Engineer: The target is a stress responsive protein from Alphaproteobacteria.

Target sequence: MIRHIVLARLRTDLPQAETEALQAAIRGMKTEIPGILQIAVGADNSPEGLARGYGHAFTVDFVDASARDAYLPHPHHAEVAKALVAATQGGVDGLLVLDFEA

Starting minibinder: SNLSPEEKERISELNERIFDENIELMKELFELLKNGTSEELLEKAAEFFKTIESMPDSEEYKDIKLLLFQQHGLMRKRIKEKIEELKKAAQ

A model of the two together, with the target as the first chain:
Amino acid sequence: MIRHIVLARLRTDLPQAETEALQAAIRGMKTEIPGILQIAVGADNSPEGLARGYGHAFTVDFVDASARDAYLPHPHHAEVAKALVAATQGGVDGLLVLDFEA
Amino acid sequence: SNLSPEEKERISELNERIFDENIELMKELFELLKNGTSEELLEKAAEFFKTIESMPDSEEYKDIKLLLFQQHGLMRKRIKEKIEELKKAAQ
């Protein structure tokens, strides 16, 4: 299993409705893209003060690395990625992405 | 850059159209990966790779253009793998 982790410094001027639409689009990838086991998405609620401005996160669990590799160029992912980058302070510079085998 | 508001809007509209065209080409490539011939894949792939090169540089779209280039690289790998599968199946 591959766990794909995305942390985002979402723009502070983003309306709540737009945040919810982005979260729904992220969750919707599970039904559109094969090989996804689970998606989790939400706002940071850590009490430690170590988020570094990354106030939003999602994870995608893939059955294997082949499924993750097929996900990245998938058109549904590209549409979600465009929306995420537009919502993120500094664009891709406001994203942290980590994949690991679990 | 020092573009006027009208120039920024025209560039933004052009970039949005190219992004949408790229999405449609990606969808077509995914269908051809399932049921296409090597000739169909190569022809569509050439069109797909050309569209991202046509995106004008802009601060608004530089990040999306970078992500599309990365996605094009991954798609190129998948197409090469599929063509090898089709050659092996024809033996």
């Amino acid at each position: 299993m591959i766990r794909h982790i995305v942390l985002a410094r979402l723009r502070t001027d983003l309306p709540q409705a737009e945040t919810e639409a982005l979260q729904a689009a992220i969750r919707g990838m599970k039904t559109e893209i094969p090989g996804i086991l689970q998606i989790a998405v939400g706002a940071d609620n850590s009490p430690e003060g170590l988020a570094r401005g990354y106030g939003h996160a999602f994870t995608v669990d893939f059955v294997d690395a082949s499924a993750r590799d097929a996900y990245l160029p998938h058109p549904h992912h590209a549409e979600v990625a465009k929306a995420l980058v537009a919502a993120t302070q500094g664009g891709v510079d406001g994203l942290l992405v980590l994949d690991f085998e679990a | 850059s020092n573009l006027s508001p009208e120039e920024k809007e025209r560039i933004s509209e052009l970039n949005e159209r190219i992004f949408d065209e790229n999405i449609e080409l990606m969808k077509e490539l995914f269908e051809l990966l399932k049921n296409g011939t090597s000739e169909e894949l190569l022809e569509k792939a050439a069109e797909f790779f050309k569209t991202i090169e046509s995106m004008p540089d802009s601060e608004e779209y530089k990040d999306i253009k970078l992500l599309l280039f990365q996605q094009h690289g991954l798609m190129r790998k998948r197409i090469k793998e599929k063509i090898e599968e089709l050659k092996k199946a024809a033996q």

Analyst: All structures and binding outcomes here are computational predictions, and none has been measured.

Engineer: What does K27L, in the binder's first helix, do?

Analyst: It is predicted to diminish binding, so the starting design remains the current lead. Leucine replaces a charged side chain with a hydrophobic one, but neither design can be placed reliably on the target, so contacts cannot explain the difference.

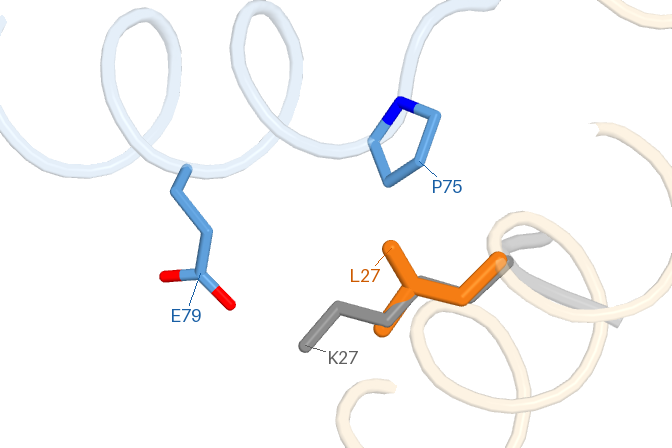
K27L near target Pro75 and Glu79, with the old side chain gray, the new one orange and target residues blue. Each close-up shows one of several predicted models, with close polar atoms joined by dashes; the discussion ignores those that don't recur across predictions.

Engineer: And Q71A, in the third helix?

Analyst: A large boost in binding is predicted, and this becomes the current lead. With glutamine, the binder has no dependable placement; now its Ala71 rests against Pro73 in a target loop. The small methyl group may let the helix approach a proline ring that the longer, polar glutamine would crowd.

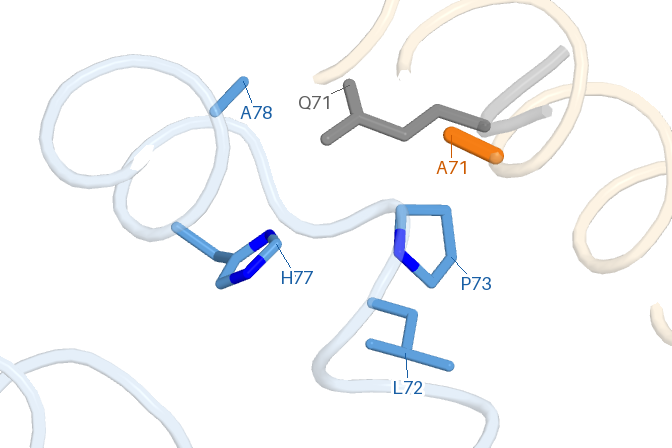
Q71A with target Leu72, Pro73, His77 and Ala78.

Engineer: Keeping Ala71, what about F30V in the first helix with L74K in the third?

Analyst: The pair is predicted to diminish binding sharply and is dropped. Binder Phe30 covers target Pro73, His74 and Pro75, whereas valine only grazes Pro75. Binder Lys74 keeps leucine's contacts with target Leu72 and Pro73 and adds a salt bridge to Asp69, while binder Met26 loses target Pro73. Lost aromatic packing may outweigh the new charge pair, though the trial cannot separate the mutations.

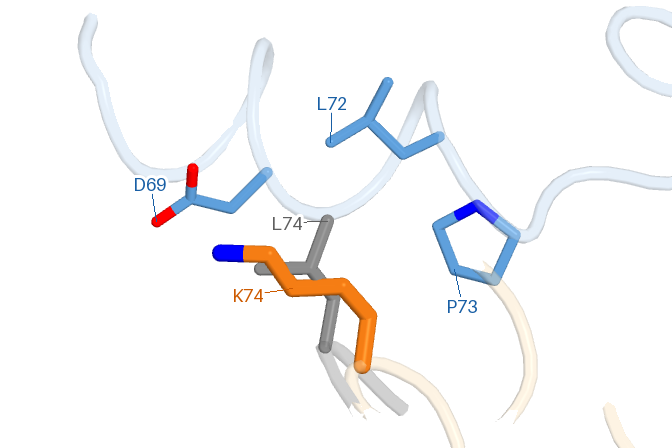
L74K with target Asp69, Leu72 and Pro73.

Engineer: How does R78L, in the third helix, fare?

Analyst: It is predicted to boost binding greatly and joins Q71A in the current lead. Both arginine and leucine lie against target Ala70, so the contacts alone don't explain the gain. Plausibly, leucine suits that small nonpolar surface because it avoids the cost of partly burying a charge.

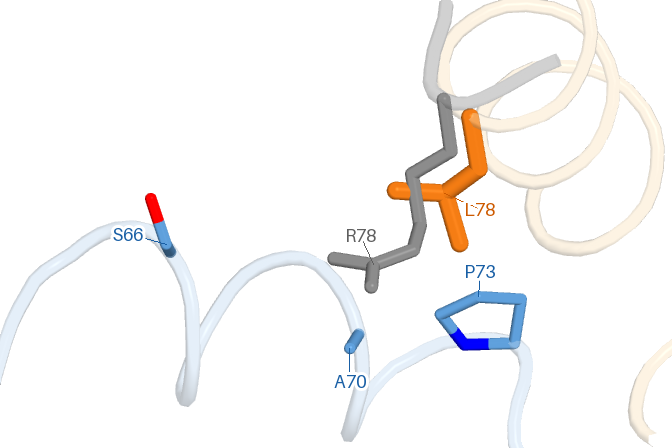
R78L with target Ser66, Ala70 and Pro73.

Engineer: What happens with F30S and L74V together?

Analyst: Predicted binding diminishes steeply, and neither is kept. Binder Ser30 merely brushes target Pro75, where phenylalanine spans Pro73 through Pro75. Binder Val74 still meets target Leu72 and Pro73 and adds Asp69, but binder Met26 loses target Pro73. A small polar serine probably cannot replace the ring's broad surface, although valine may share the blame.

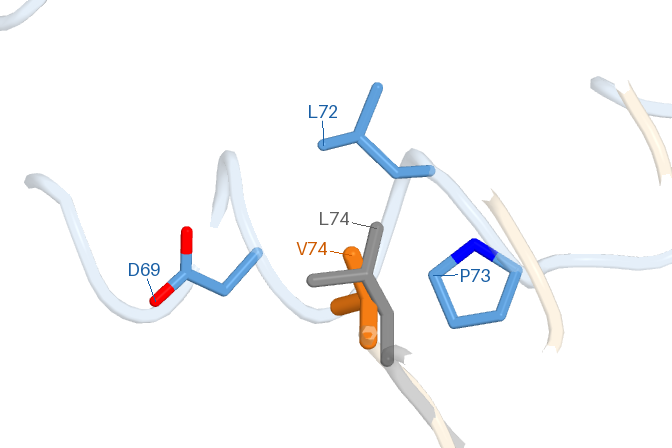
L74V with target Asp69, Leu72 and Pro73.

Engineer: D63R reverses a charge in the third helix. What follows?

Analyst: It is predicted to diminish binding severely, so aspartate stays. Binder Asp63 sits against target Val92 and hydrogen-bonds to its backbone; with arginine, the binder has no reliable placement. A short carboxylate can accept a hydrogen bond from a backbone amide, a role that the long, positive arginine is unlikely to fill.

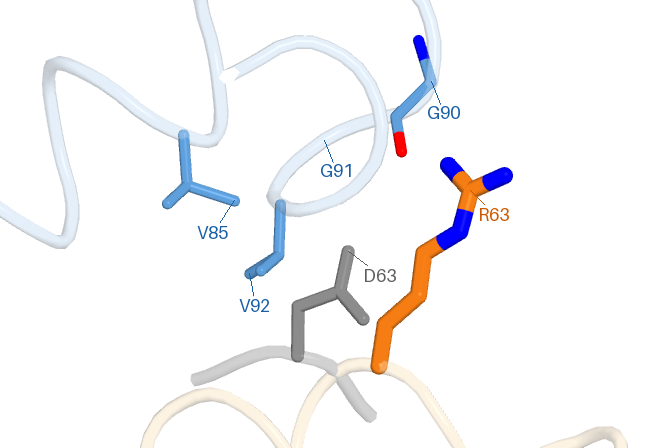
D63R with target Val85, Gly90, Gly91 and Val92.

Engineer: What about E16F with M26V, both in the first helix?

Analyst: Together they are predicted to diminish binding greatly, and the current lead stands. Binder Glu16 forms a salt bridge with target Lys82, and binder Met26 touches target Pro73, Pro75 and Ala78. The variant's position on the target is uncertain. Removing the charge, shortening the methionine or both could be responsible.

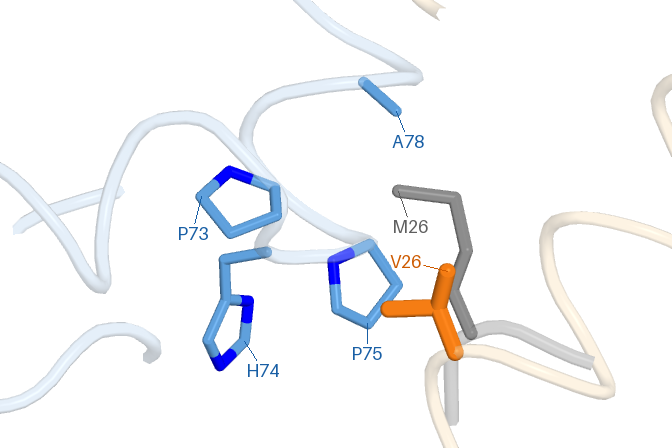
M26V with target Pro73, His74, Pro75 and Ala78.

Engineer: And F19L alone, in the same helix?

Analyst: Binding is predicted to diminish markedly, so phenylalanine is retained. Binder Phe19 lies against target Glu79 and Lys82, while the leucine variant finds no convincing bound arrangement. Those charged target residues have hydrocarbon stems, which a broad ring may cover better than leucine can.

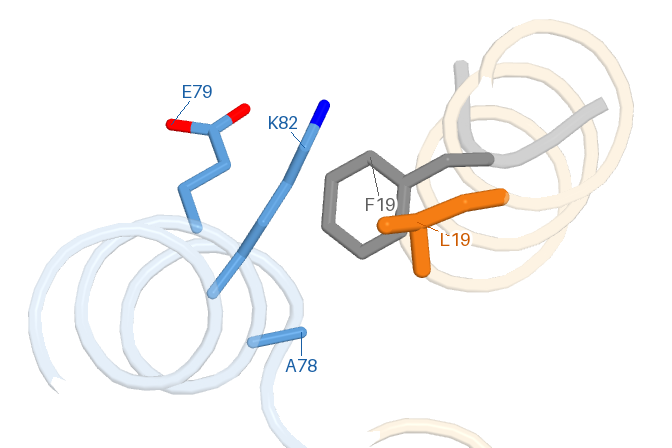
F19L with target Ala78, Glu79 and Lys82.

Engineer: How does M26R do alongside A89K, near the end of the third helix?

Analyst: This trial is predicted to diminish binding, and both mutations are set aside. Binder Arg26 keeps target Pro73 and Pro75 and hydrogen-bonds to the Pro73 backbone, but gives up Ala78. Binder position 89 has no consistent target contact either way. Elsewhere, binder Leu74 gains target Asp69 and binder Tyr61 loses target Lys82. The hydrogen bond may not repay the lost packing, though M26R is not isolated.

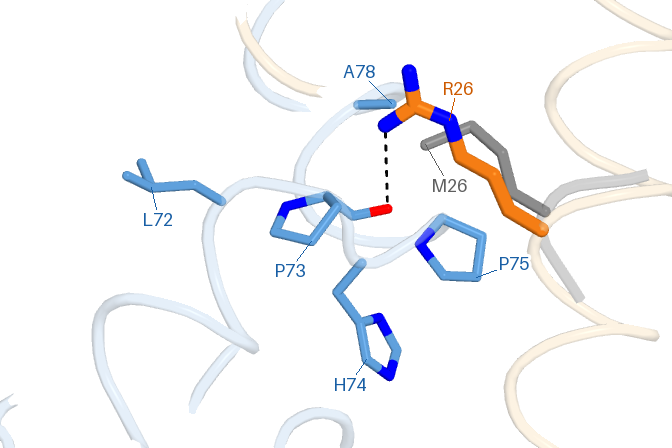
M26R with target Pro73, Pro75 and Ala78.

Engineer: What comes of L74H with E81K, both in the third helix?

Analyst: They are predicted to boost binding, and both enter the current lead. Binder His74 meets target Leu72 and Pro73 as leucine does. Binder Lys81 just reaches target Ser66, where glutamate has no lasting contact.

Other contacts shift too: binder Leu66 gains target Val92, and binder Leu67 gains target Ala81 and Val85. Binder Met26 and Tyr61 lose target Pro73 and Lys82 respectively, and binder Asp63 loses its backbone hydrogen bond. The added hydrophobic packing may explain the gain, but neither mutation can be credited alone.

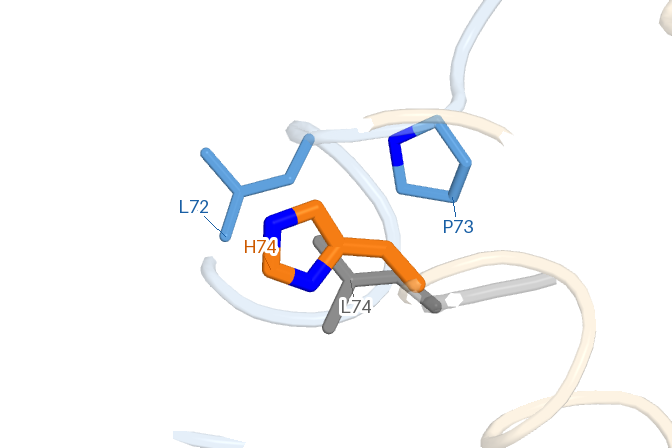
L74H with target Leu72 and Pro73.

Engineer: From there, what about I23T in the first helix and L67V in the third?

Analyst: Predicted binding is greatly diminished, so neither carries forward. Binder Ile23 rests on target Pro75 and Glu79, whereas threonine only skims those and Ala78. Binder Val67 hardly reaches target Ala81 and Val85, which leucine covers. Binder Asp63 gains target Gly91, but binder Asp20 comes close to the like-charged target Glu79. Looser packing and repulsion could both contribute.

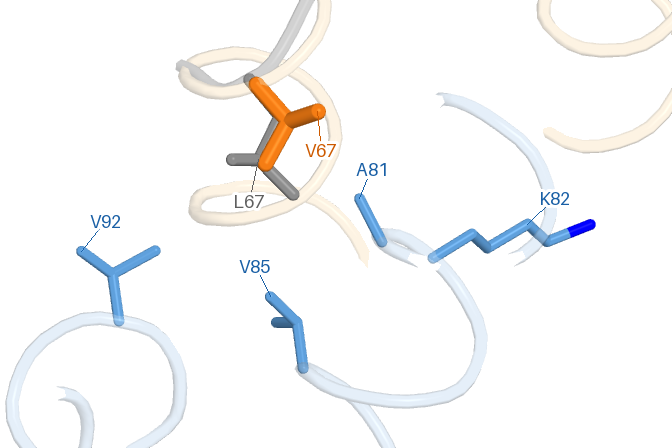
L67V with target Ala81, Lys82, Val85 and Val92.

Engineer: What does H74V do by itself?

Analyst: It is predicted to diminish binding sharply, and histidine stays. Binder Val74 retains target Leu72 and Pro73 and adds Asp69. Binder Asp63 regains its hydrogen bond, and binder Ala71 its contact with target Pro73. However, binder Leu66 and Leu67 lose target Val92, Ala81 and Val85. This suggests that binder position 74 influences how the whole helix sits.

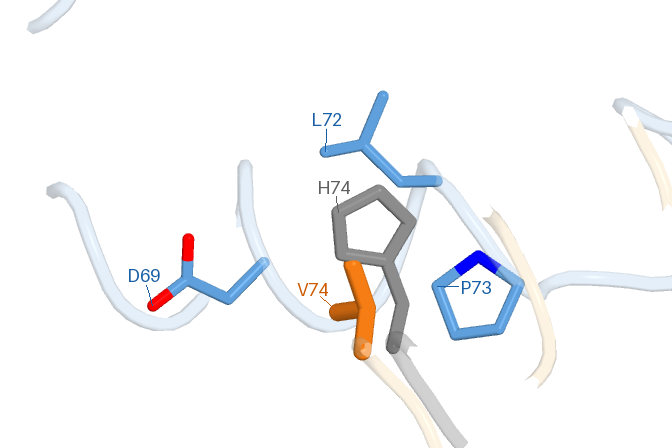
H74V with target Asp69, Leu72 and Pro73.

Engineer: And L67M?

Analyst: Predicted binding is essentially unchanged, and the current lead keeps leucine. Binder Met67 still touches target Ala81 but trades Val85 for Lys82. A flexible hydrophobic side chain of similar size seems able to find comparable packing.

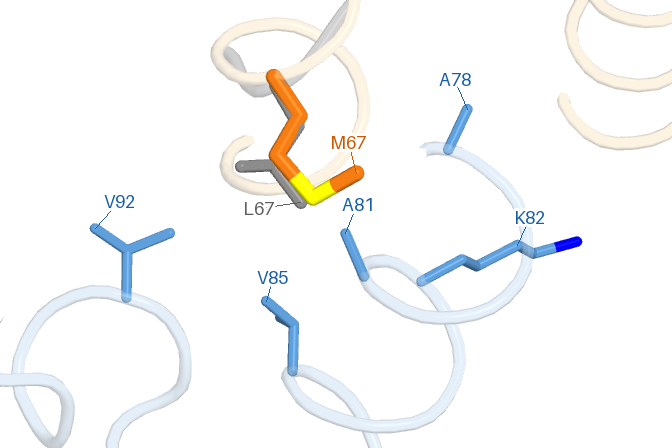
L67M with target Ala81, Lys82 and Val85.

Engineer: How about I23M?

Analyst: That mutation is predicted to diminish binding and is not kept. Binder Met23 preserves isoleucine's contacts with target Pro75 and Glu79 and adds Ala78, while binder Met26 swaps target Ala78 for Pro73. The contacts don't clearly explain the loss; the stiffer, branched isoleucine may simply fit better.

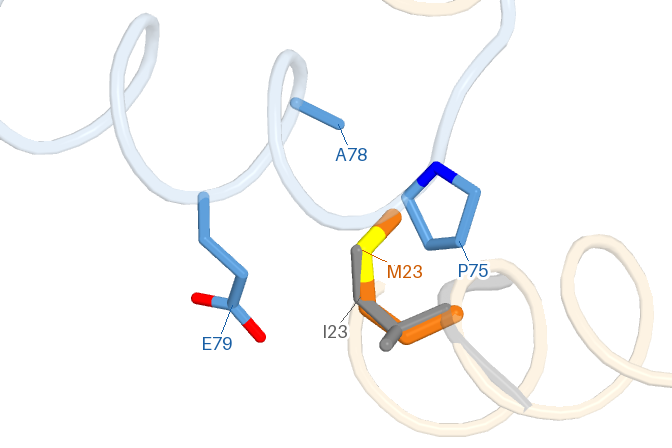
I23M with target Pro75, Ala78 and Glu79.

Engineer: What is the result of F19S with I23Y?

Analyst: Binding is predicted to diminish severely, leaving the current lead in place. Binder Phe19 and Ile23 together cover target Pro75, Glu79 and Lys82, and the variant cannot be positioned with confidence. Serine removes a ring and tyrosine adds bulk one turn away, so a gap, crowding or both are plausible.

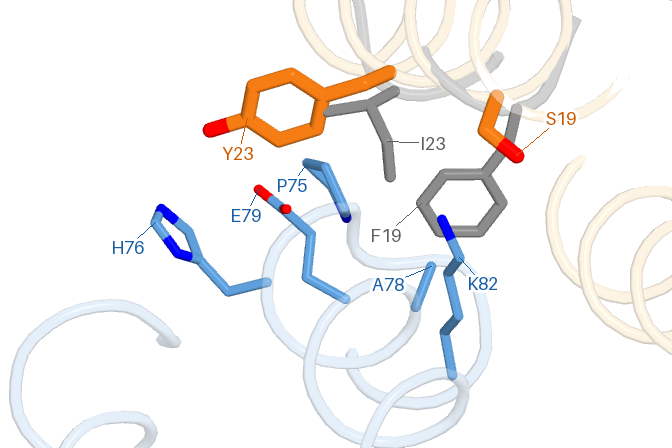
I23Y and F19S laid onto the earlier design's pose, with target Pro75, Ala78, Glu79 and Lys82.

Engineer: And M26V on its own?

Analyst: It is predicted to diminish binding, so methionine remains. Binder Val26 keeps target Pro75 but loses Ala78, probably for lack of reach. Binder Asp63 recovers its hydrogen bond and binder Ala71 meets target Pro73, yet binder Leu66 and Leu67 leave target Val92, Ala81 and Val85. Shortening this side chain appears to affect the third helix too.

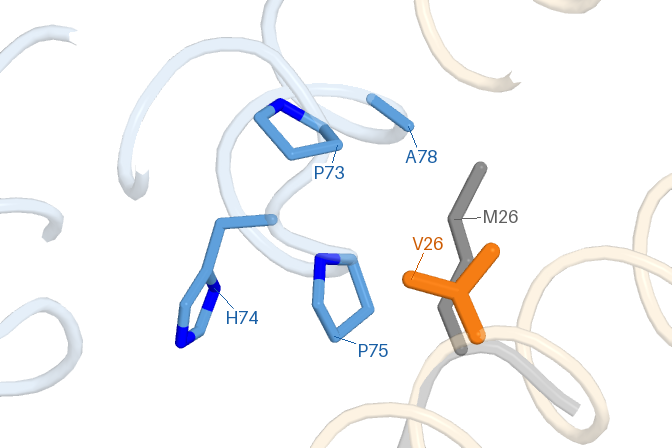
M26V with target Pro73, His74, Pro75 and Ala78.

Engineer: Which design ranks highest overall?

Analyst: The one carrying Q71A, L74H, R78L and E81K. It has a confidently modelled interface and is predicted to bind far better than the start.

Final sequence: SNLSPEEKERISELNERIFDENIELMKELFELLKNGTSEELLEKAAEFFKTIESMPDSEEYKDIKLLLFQAHGHMRKLIKKKIEELKKAAQ

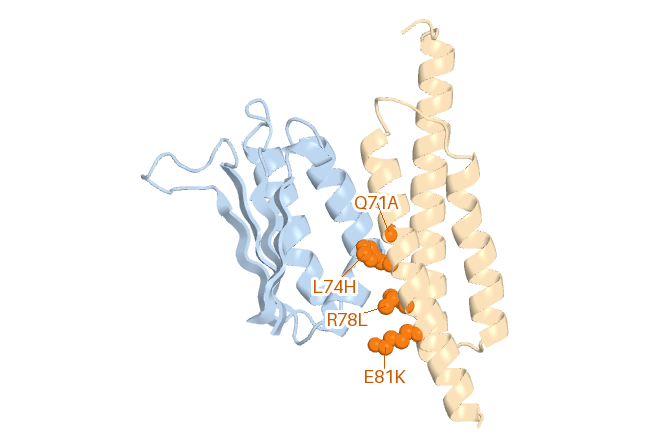
The final complex, with the target pale blue, the binder pale orange and side chains that differ from the start as orange spheres.

Engineer: What does this target want from a binder?

Analyst: The predictions favor close, mostly nonpolar packing around the target's Pro73 to Pro75 loop and its flanking helices. On the binder's first helix, that means aromatic Phe19 and Phe30, branched Ile23 and long Met26, with Glu16 pairing with target Lys82. The evidence for Phe30 and Glu16 comes only from paired mutations.

On the binder's third helix, they favor small Ala71, hydrophobic Leu78 against target Ala70, and Asp63 beside target Val92. Leucine or methionine serves at binder position 67. Binder His74 is preferred to valine and, when accompanied by Lys81, to leucine.

They disfavor shrinking the binder's packing residues at 19, 26 and probably 30, or placing glutamine at 71 or arginine at 63 or 78. Variants that gain a salt bridge or hydrogen bond while giving up nonpolar packing are predicted to bind less well.